# Varying a nanobody against a DUF1311 protein

The target is a DUF1311 domain-containing protein from Rhodobacterales, possibly a single domain of it. The binding site is mostly helical, with a short loop, and combines a hydrophobic patch with polar side chains.

Target sequence: MTQSAMNACAHEAWVKADEDLNDTYAWAMDRANSMSEETAEALRTAQRAWIPYRDAACEAEGILFEGGSIQPLIVYTCLEHLTRQRTEEMRAVYEMN

Starting nanobody: QVQLQESGGGLVQPGGSLRLSCAASGRTSGIYLMSWFRQAPGKEREFVATAFWKIDATFYADSVQGRFTVSRDNAKNTVYLQMNSLKPEDTAVYYCAILSADPGEPRKFYWGQGTQVTVSS

Predicted structure:
Amino acid sequence: MTQSAMNACAHEAWVKADEDLNDTYAWAMDRANSMSEETAEALRTAQRAWIPYRDAACEAEGILFEGGSIQPLIVYTCLEHLTRQRTEEMRAVYEMN
Amino acid sequence: QVQLQESGGGLVQPGGSLRLSCAASGRTSGIYLMSWFRQAPGKEREFVATAFWKIDATFYADSVQGRFTVSRDNAKNTVYLQMNSLKPEDTAVYYCAILSADPGEPRKFYWGQGTQVTVSS
């Protein structure tokens, strides 16, 4: 398998993880709004802070592999991993079962 | 959780060869890839080569492409670095690293203690 194909697959996996997070966020915002406007604003603030953290953390991990064509693959797999983790964290808070 | 042991370093003349080994022990179920890095005196640590664990793919830094070959033995949880056509610029401490990335677990890098490679006449 070529490096280009692996990078594309990893990018697509992150795109799918991001779509699932976006769906989960919409669901969580609906539940947060039903509780209070303050709850929804707090969730929005948290998610806005999380996005630049995700990007910076994965960039830092990728720098370990600087000097090789594998660097984007490391970044995309990190982005997918953190994004799937965030989805589970958000579900756990707002399921309220 | 994972212990890494490098071996095979030493002194070699320019143009010579060395073979490095890195054995992983402990909880190895989540190995995604094993990599070699190196750090020369006064320089930053740099990527050298990677072997993916579950697919047959290897990747190299431009500076070693064509001279170094990484391989693995999954049954022994061991990665190898065959270094040919060595140059003085390859002198460094060589580190083995593992990325573990099980679903539902944090991404973890495990680093070995390093083995010295010296290329000198």
């Amino acid at each position: 398998m070529t490096q280009s194909a692996m990078n594309a697959c990893a990018h697509e996996a992150w795109v799918k993880a991001d779509e699932d997070l976006n769906d989960t966020y919409a669901w969580a915002m609906d539940r947060a709004n039903s509780m209070s406007e303050e709850t929804a604003e707090a969730l929005r603030t948290a998610q806005r802070a999380w996005i630049p953290y995700r990007d910076a953390a994965c960039e830092a991990e990728g720098i370990l592999f600087e000097g090789g064509s594998i660097q984007p693959l490391i970044v995309y797999t990190c982005l997918e991993h953190l994004t799937r983790q965030r989805t589970e964290e958000m579900r756990a808070v707002y399921e309220m079962n | 959780q994972v212990q890494l042991q490098e071996s095979g370093g030493g002194l070699v003349q320019p143009g010579g060869s060395l073979r490095l080994s890195c054995a992983a022990s402990g909880r190895t179920s989540g190995i995604y890839l094993m990599s070699w890095f190196r750090q020369a005196p006064g320089k930053e640590r740099e990527f050298v080569a990677t072997a993916f664990w579950k697919i047959d793919a290897t990747f190299y830094a431009d500076s070693v492409q064509g001279r170094f070959t990484v391989s693995r033995d999954n049954a022994k949880n061991t990665v190898y670095l065959q270094m040919n056509s060595l140059k003085p610029e390859d002198t460094a401490v060589y580190y083995c690293a593992i990325l573990s990335a099980d679903p539902g677990e944090p991404r973890k890098f495990y680093w070995g203690q390093g083995t010295q490679v010296t290329v000198s006449s």

Residues are numbered sequentially along each chain, without an antibody numbering scheme. Every structure and binding outcome here is computed, not measured.

At the start, the nanobody's framework and CDR2 cover the target's Met6, Leu64, Phe65, Ile70 and Leu73, while CDR3 reaches its Glu61 and His81. Each variant is built on the reference, the best design so far, and compared with it.

## Lys108Tyr

Lys108Tyr, in CDR3, is predicted to be harmless. Neither side chain keeps hold of the target, which may explain the indifference. The binder's Phe52 loses contact with target Met6, and the starting design remains the reference.

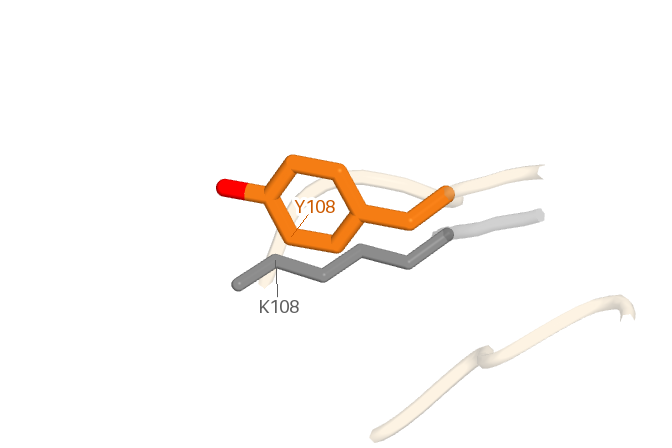
Lys108Tyr, with no target residue near enough to draw; close-ups show old side chains in gray, new ones in orange and target residues in blue. Throughout, dashed lines are the polar contacts of just the one model drawn; some don't hold up in repeat predictions, and the text doesn't count them.

## Glu105Asp

With Glu105Asp, predicted affinity is about the same. This CDR3 residue hydrogen-bonds to the target's His81 through its backbone, so the bond survives a shorter side chain. The change is not kept.

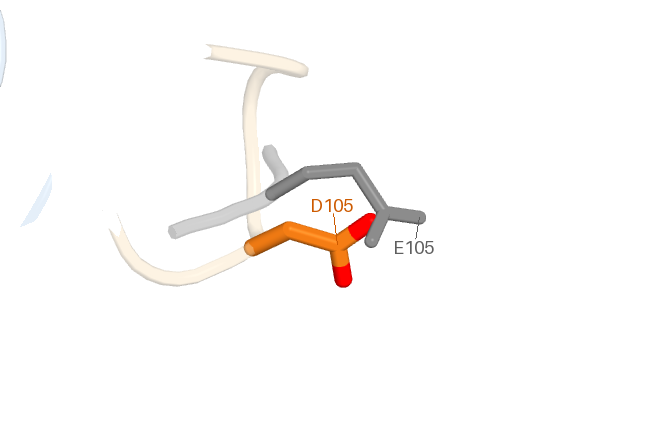
Glu105Asp, with no target residue close enough to show.

## Arg107Ile

Arg107Ile is predicted to be very harmful, and the nanobody no longer has a reliable modelled position. Arginine reaches from CDR3 to form a salt bridge with the target's Glu61 and lies against Cys78 and His81. Short, branched isoleucine probably lacks both the reach and the polar tip this spot needs.

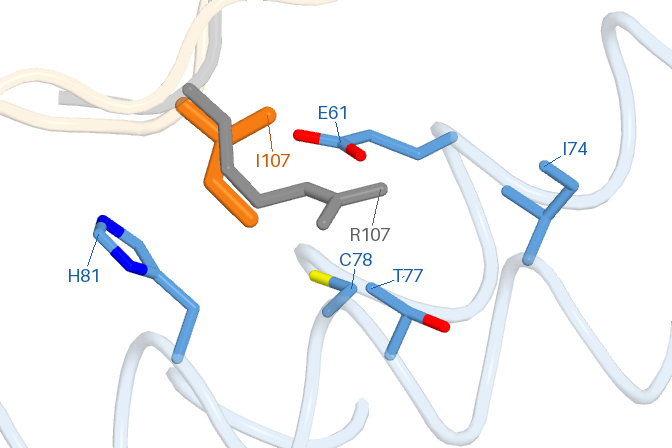
Arg107Ile among target Glu61, Ile74, Thr77, Cys78 and His81.

## Ile55Tyr

The Ile55Tyr variant is predicted to bind better and becomes the reference. In CDR2, isoleucine only grazes the target's Met6, whereas tyrosine rests against both Met6 and Leu73. The broad ring appears to cover more of this hydrophobic surface, although the binder's Phe52 gives up its own Met6 contact.

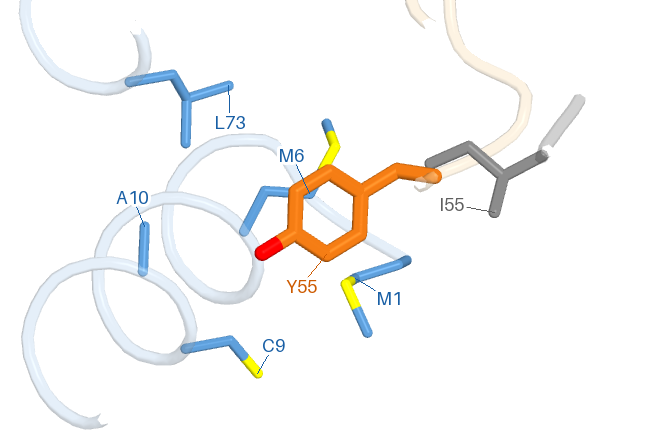
Ile55Tyr beside target Met1, Met6, Cys9, Ala10 and Leu73.

## Tyr32Ile/Ala101Gly

Predicted affinity is higher with Tyr32Ile/Ala101Gly, and both changes carry forward. CDR1 position 32 loses its contact with the target's Thr77, while CDR3 position 101 only brushes His81 before and after. These contacts do not explain the gain, and neither change can be credited alone.

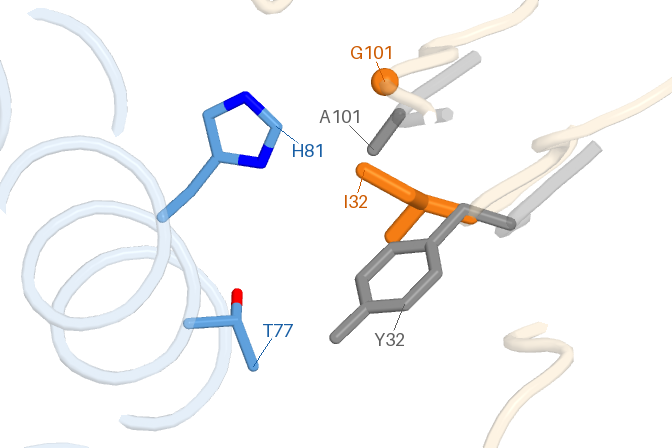
Tyr32Ile/Ala101Gly near target Thr77 and His81.

## Phe52Tyr/Tyr55Gly

Phe52Tyr/Tyr55Gly is predicted to bind far worse, with no dependable placement on the target. In the reference, these CDR2 rings both make contact: Phe52 with target Ile70, and Tyr55 with Met1, Met6, Cys9 and Leu73. Glycine removes one ring and tyrosine adds a hydroxyl to the other, and either could be costly.

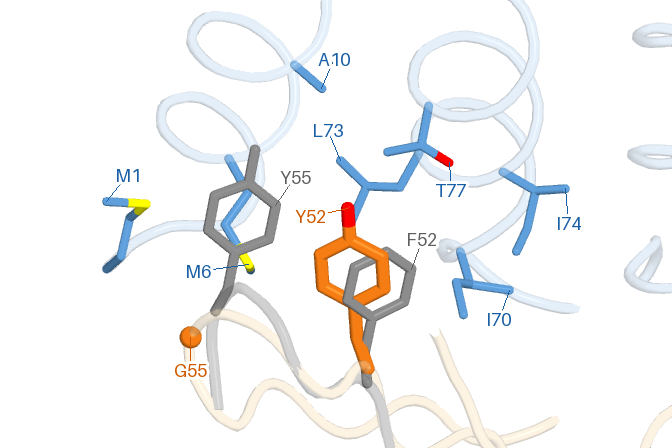
Phe52Tyr/Tyr55Gly laid onto the reference pose, near target Met1, Met6, Ile70, Leu73 and Thr77.

## Tyr55Phe/Lys108Tyr

Together, Tyr55Phe/Lys108Tyr are predicted to be very harmful, leaving the binding geometry uncertain. Lys108Tyr was neutral in the starting design, so suspicion falls on the missing hydroxyl at 55. However, Tyr55 shows no hydrogen bond to the target, and the pairing prevents a firm conclusion.

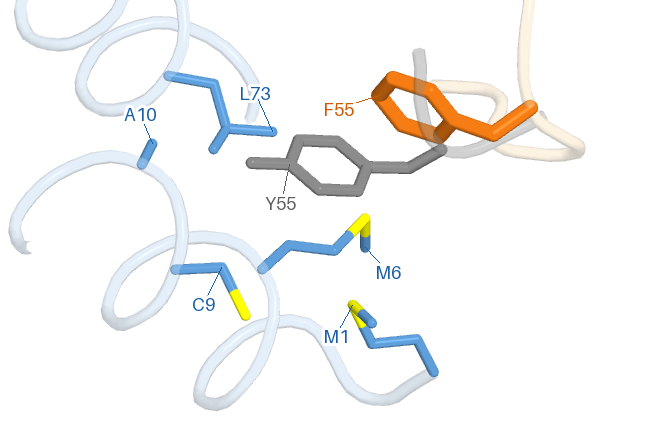
Tyr55Phe laid onto the reference pose, beside target Met1, Met6, Cys9, Ala10 and Leu73.

## Ala57Ser/Lys108Tyr

Ala57Ser/Lys108Tyr lowers predicted affinity. CDR2 position 57 still touches the target's Met6, position 108 stays clear, and the binder's Lys54 gains a salt bridge to target Glu80. A polar serine may suit methionine less well than alanine does, though this variant does not isolate it.

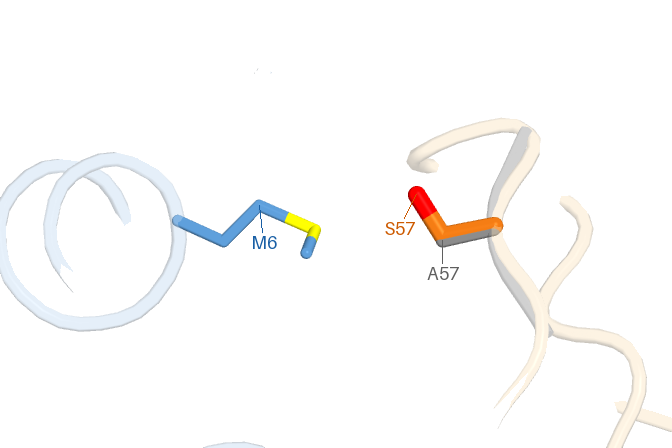
Ala57Ser next to target Met6.

## Tyr55Arg/Phe109Tyr

The nanobody is predicted to bind worse with Tyr55Arg/Phe109Tyr. Of tyrosine's target partners, Arg55 retains only Met6. In CDR3, Tyr109 preserves phenylalanine's contacts with the target's Glu61, Leu64 and Phe65 and adds a hydrogen bond to Glu61. Elsewhere, binder Arg107 gains a hydrogen bond to target Thr77, and binder Leu33 leaves Phe65. Lost packing may outweigh the new bonds, but the two changes cannot be separated.

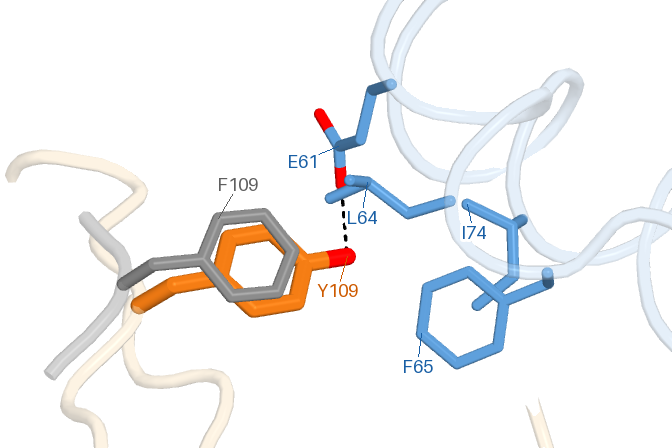
Phe109Tyr with target Glu61, Leu64, Phe65 and Ile74.

## Pro106Leu

Pro106Leu is predicted to be harmful. The CDR3 proline sits lightly against the target's His81 and Gln85, and leucine skims only His81. Neighboring Arg107 actually gains contacts, including hydrogen bonds to target Thr77 and the Ile74 backbone. Proline may matter because it stiffens the loop, something contacts would not reveal.

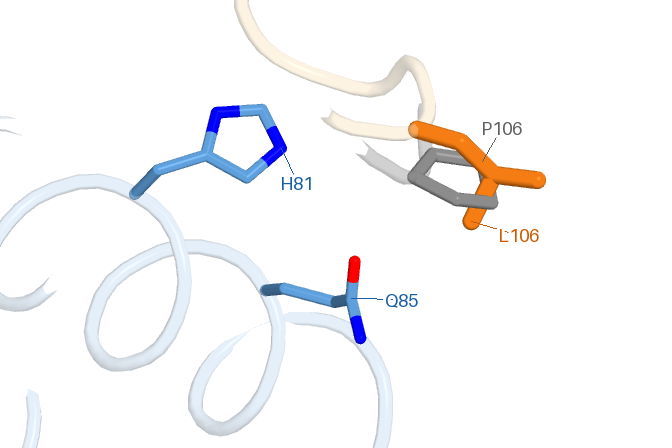
Pro106Leu near target His81 and Gln85.

## Glu105Gln/Phe109Asn

Predicted affinity is much lower for Glu105Gln/Phe109Asn, and no convincing complex emerges. Glutamine could in principle keep the backbone bond to the target's His81, while small, polar asparagine is a poor substitute for a ring against Leu64 and Phe65. That makes position 109 the likelier cause, though it is not varied alone.

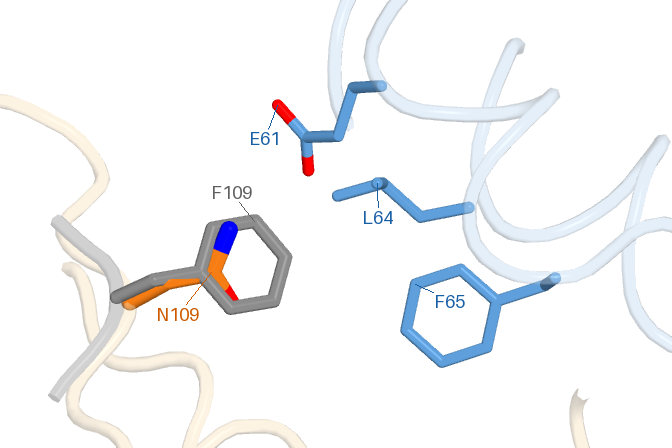
Phe109Asn with target Glu61, Leu64 and Phe65.

## Tyr55Leu

On its own, Tyr55Leu is predicted to bind far worse. Tyrosine spans the target's Met1, Met6, Cys9 and Leu73, but leucine makes no lasting contact. Hydrophobicity alone seems insufficient here, consistent with the earlier gain over isoleucine.

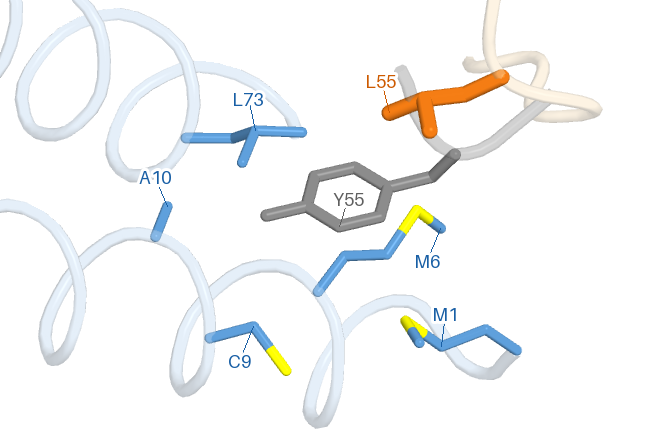
Tyr55Leu beside target Met1, Met6, Cys9, Ala10 and Leu73.

## Arg107Tyr

Arg107Tyr is predicted to be helpful, making it the new reference. Tyrosine replaces the salt bridge to the target's Glu61 with a hydrogen bond and nestles against Glu61, Cys78, His81 and Leu82. Given the isoleucine result, this position seems to need length and a hydrogen-bond donor more than charge.

The surrounding interface shifts too. Binder Ile32 meets target His81 and binder Phe52 meets Thr77, while the binder's Leu33, Glu105 and Phe109 lose their contacts with Phe65, His81 and Leu64, respectively.

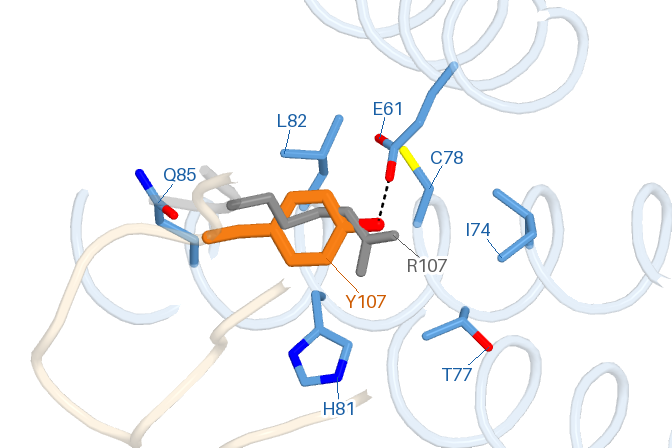
Arg107Tyr among target Glu61, Cys78, His81, Leu82 and their neighbors.

## Leu33Ile

Leu33Ile leaves predicted affinity essentially unchanged and is not adopted. In CDR1, leucine grazes the target's Phe65 and Ile74, and isoleucine settles against Phe65. Meanwhile, binder Phe52 trades target Leu73 and Thr77 for Ile70, and binder Ala57 loses Met6, so gains and losses may cancel.

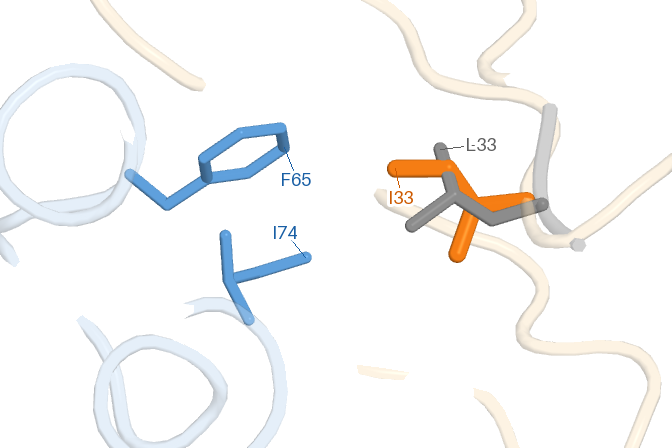
Leu33Ile near target Phe65 and Ile74.

## Pro103Gly

With Pro103Gly, the nanobody is predicted to bind better, and this variant becomes the reference. Neither residue engages the target steadily, but the adjacent Asp102 gains a hydrogen bond to target His81. Glycine's flexibility may let CDR3 bring that aspartate into place.

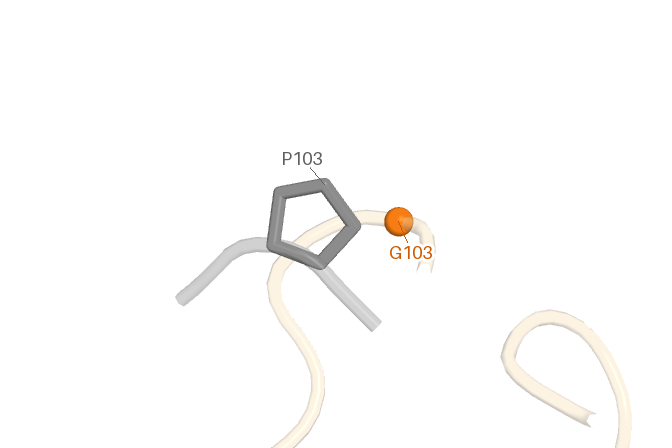
Pro103Gly, with no target residue close enough to show.

## Phe59Met

Phe59Met is predicted to be very harmful, and the model cannot place the nanobody with confidence. This CDR2 phenylalanine lies against the target's Met6, Ile70 and Leu73. Methionine is also hydrophobic, but its flexible chain probably cannot stand in for a flat, rigid ring.

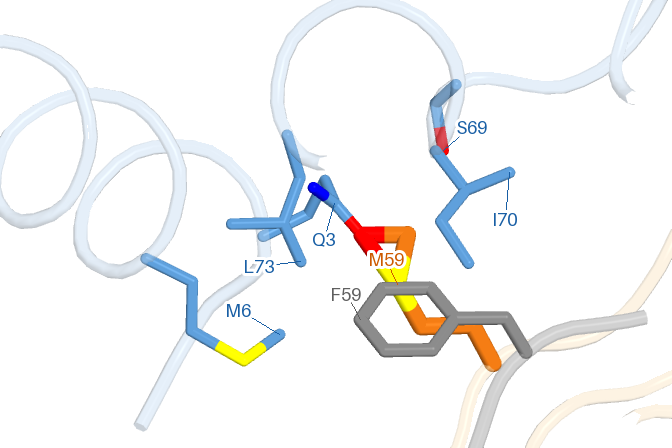
Phe59Met with target Gln3, Met6, Ser69, Ile70 and Leu73.

## Leu33Ile

Made on the reference that carries Gly103, Leu33Ile is predicted to be harmless. Isoleucine again contacts the target's Phe65, where leucine now only brushes Ile74. The added contact brings no evident benefit, so leucine stays.

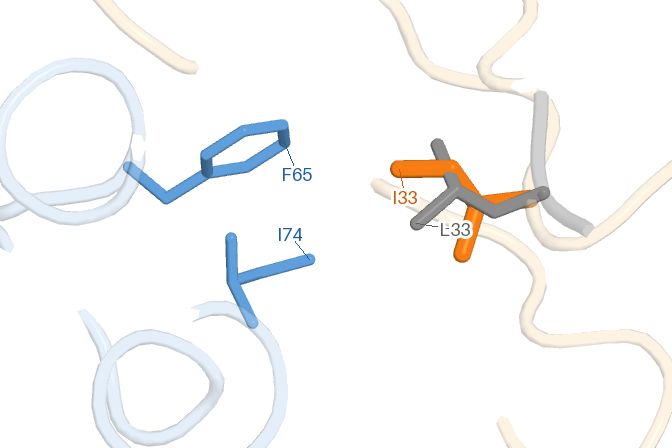
Leu33Ile in the Gly103 background, near target Phe65 and Ile74.

## Phe59Tyr

Predicted affinity falls sharply with Phe59Tyr, and the nanobody docks differently. The ring leaves the target's Met6, Ile70 and Leu73 for Cys9, Ala10 and Ala13, with hydrogen bonds to Thr77 and Glu80. The original hydrophobic spot may have no place for a hydroxyl, and the new bonds do not appear to compensate.

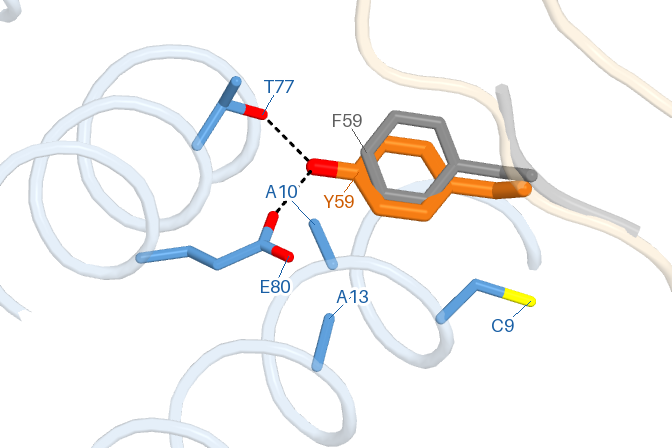
Phe59Tyr with the old binder laid onto the new pose, near target Cys9, Ala10, Ala13, Thr77 and Glu80.

## Phe52Val

Phe52Val is predicted to bind worse. Phenylalanine presses against the target's Leu73 and Thr77, while valine makes only glancing contact with Ile70 and Leu73. Binder Phe59 picks up target Gln3, but valine seems too small to fill the space.

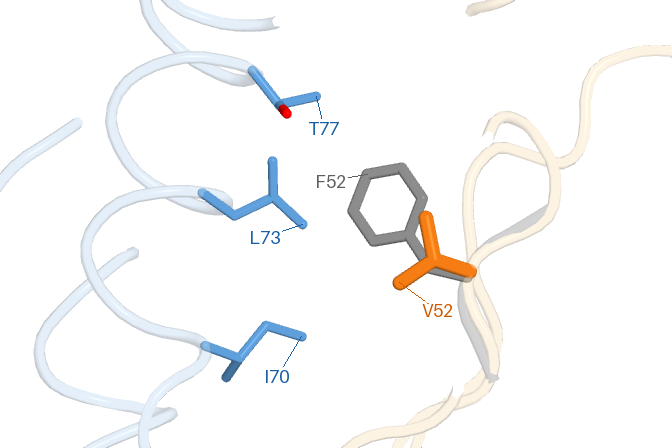
Phe52Val near target Ile70, Leu73 and Thr77.

## What the target wants

The best design is the Pro103Gly variant, which combines Tyr32Ile/Ile55Tyr/Ala101Gly/Pro103Gly/Arg107Tyr. It is predicted to bind far better than the starting nanobody, with a confidently modelled interface.

Final sequence: QVQLQESGGGLVQPGGSLRLSCAASGRTSGIILMSWFRQAPGKEREFVATAFWKYDATFYADSVQGRFTVSRDNAKNTVYLQMNSLKPEDTAVYYCAILSGDGGEPYKFYWGQGTQVTVSS

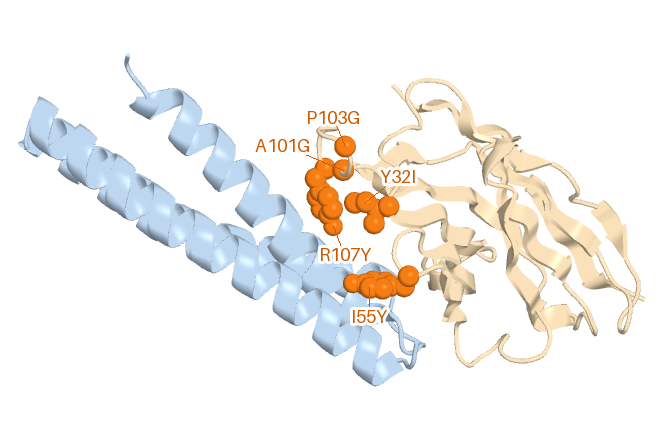
The final complex, with the target in pale blue, the binder in pale orange and side chains that differ from the start as orange spheres.

The predictions favor aromatic rings over the target's hydrophobic patch. In CDR2, that means Tyr55 across Met1, Met6, Cys9 and Leu73, Phe59 against Met6, Ile70 and Leu73, and Phe52 against Leu73 and Thr77. The binder's framework Phe37 and Phe47, never varied, join Phe109 around the target's Phe65.

On the polar side, they favor a long hydrogen-bond donor at binder position 107, with tyrosine the best of those tried for reaching target Glu61. They also favor keeping Pro106 and placing glycine at 103, which seems to help Asp102 reach target His81. Ile32 and Gly101 are supported only as a pair.

The predictions argue against aliphatic replacements at binder positions 52, 55, 59 and 107, and against a hydroxyl at 59. Variants with small polar residues at 57 or 109 also fare worse, though only alongside other changes. Extra hydrogen bonds are no guarantee of higher predicted affinity, especially when ring packing is lost along the way.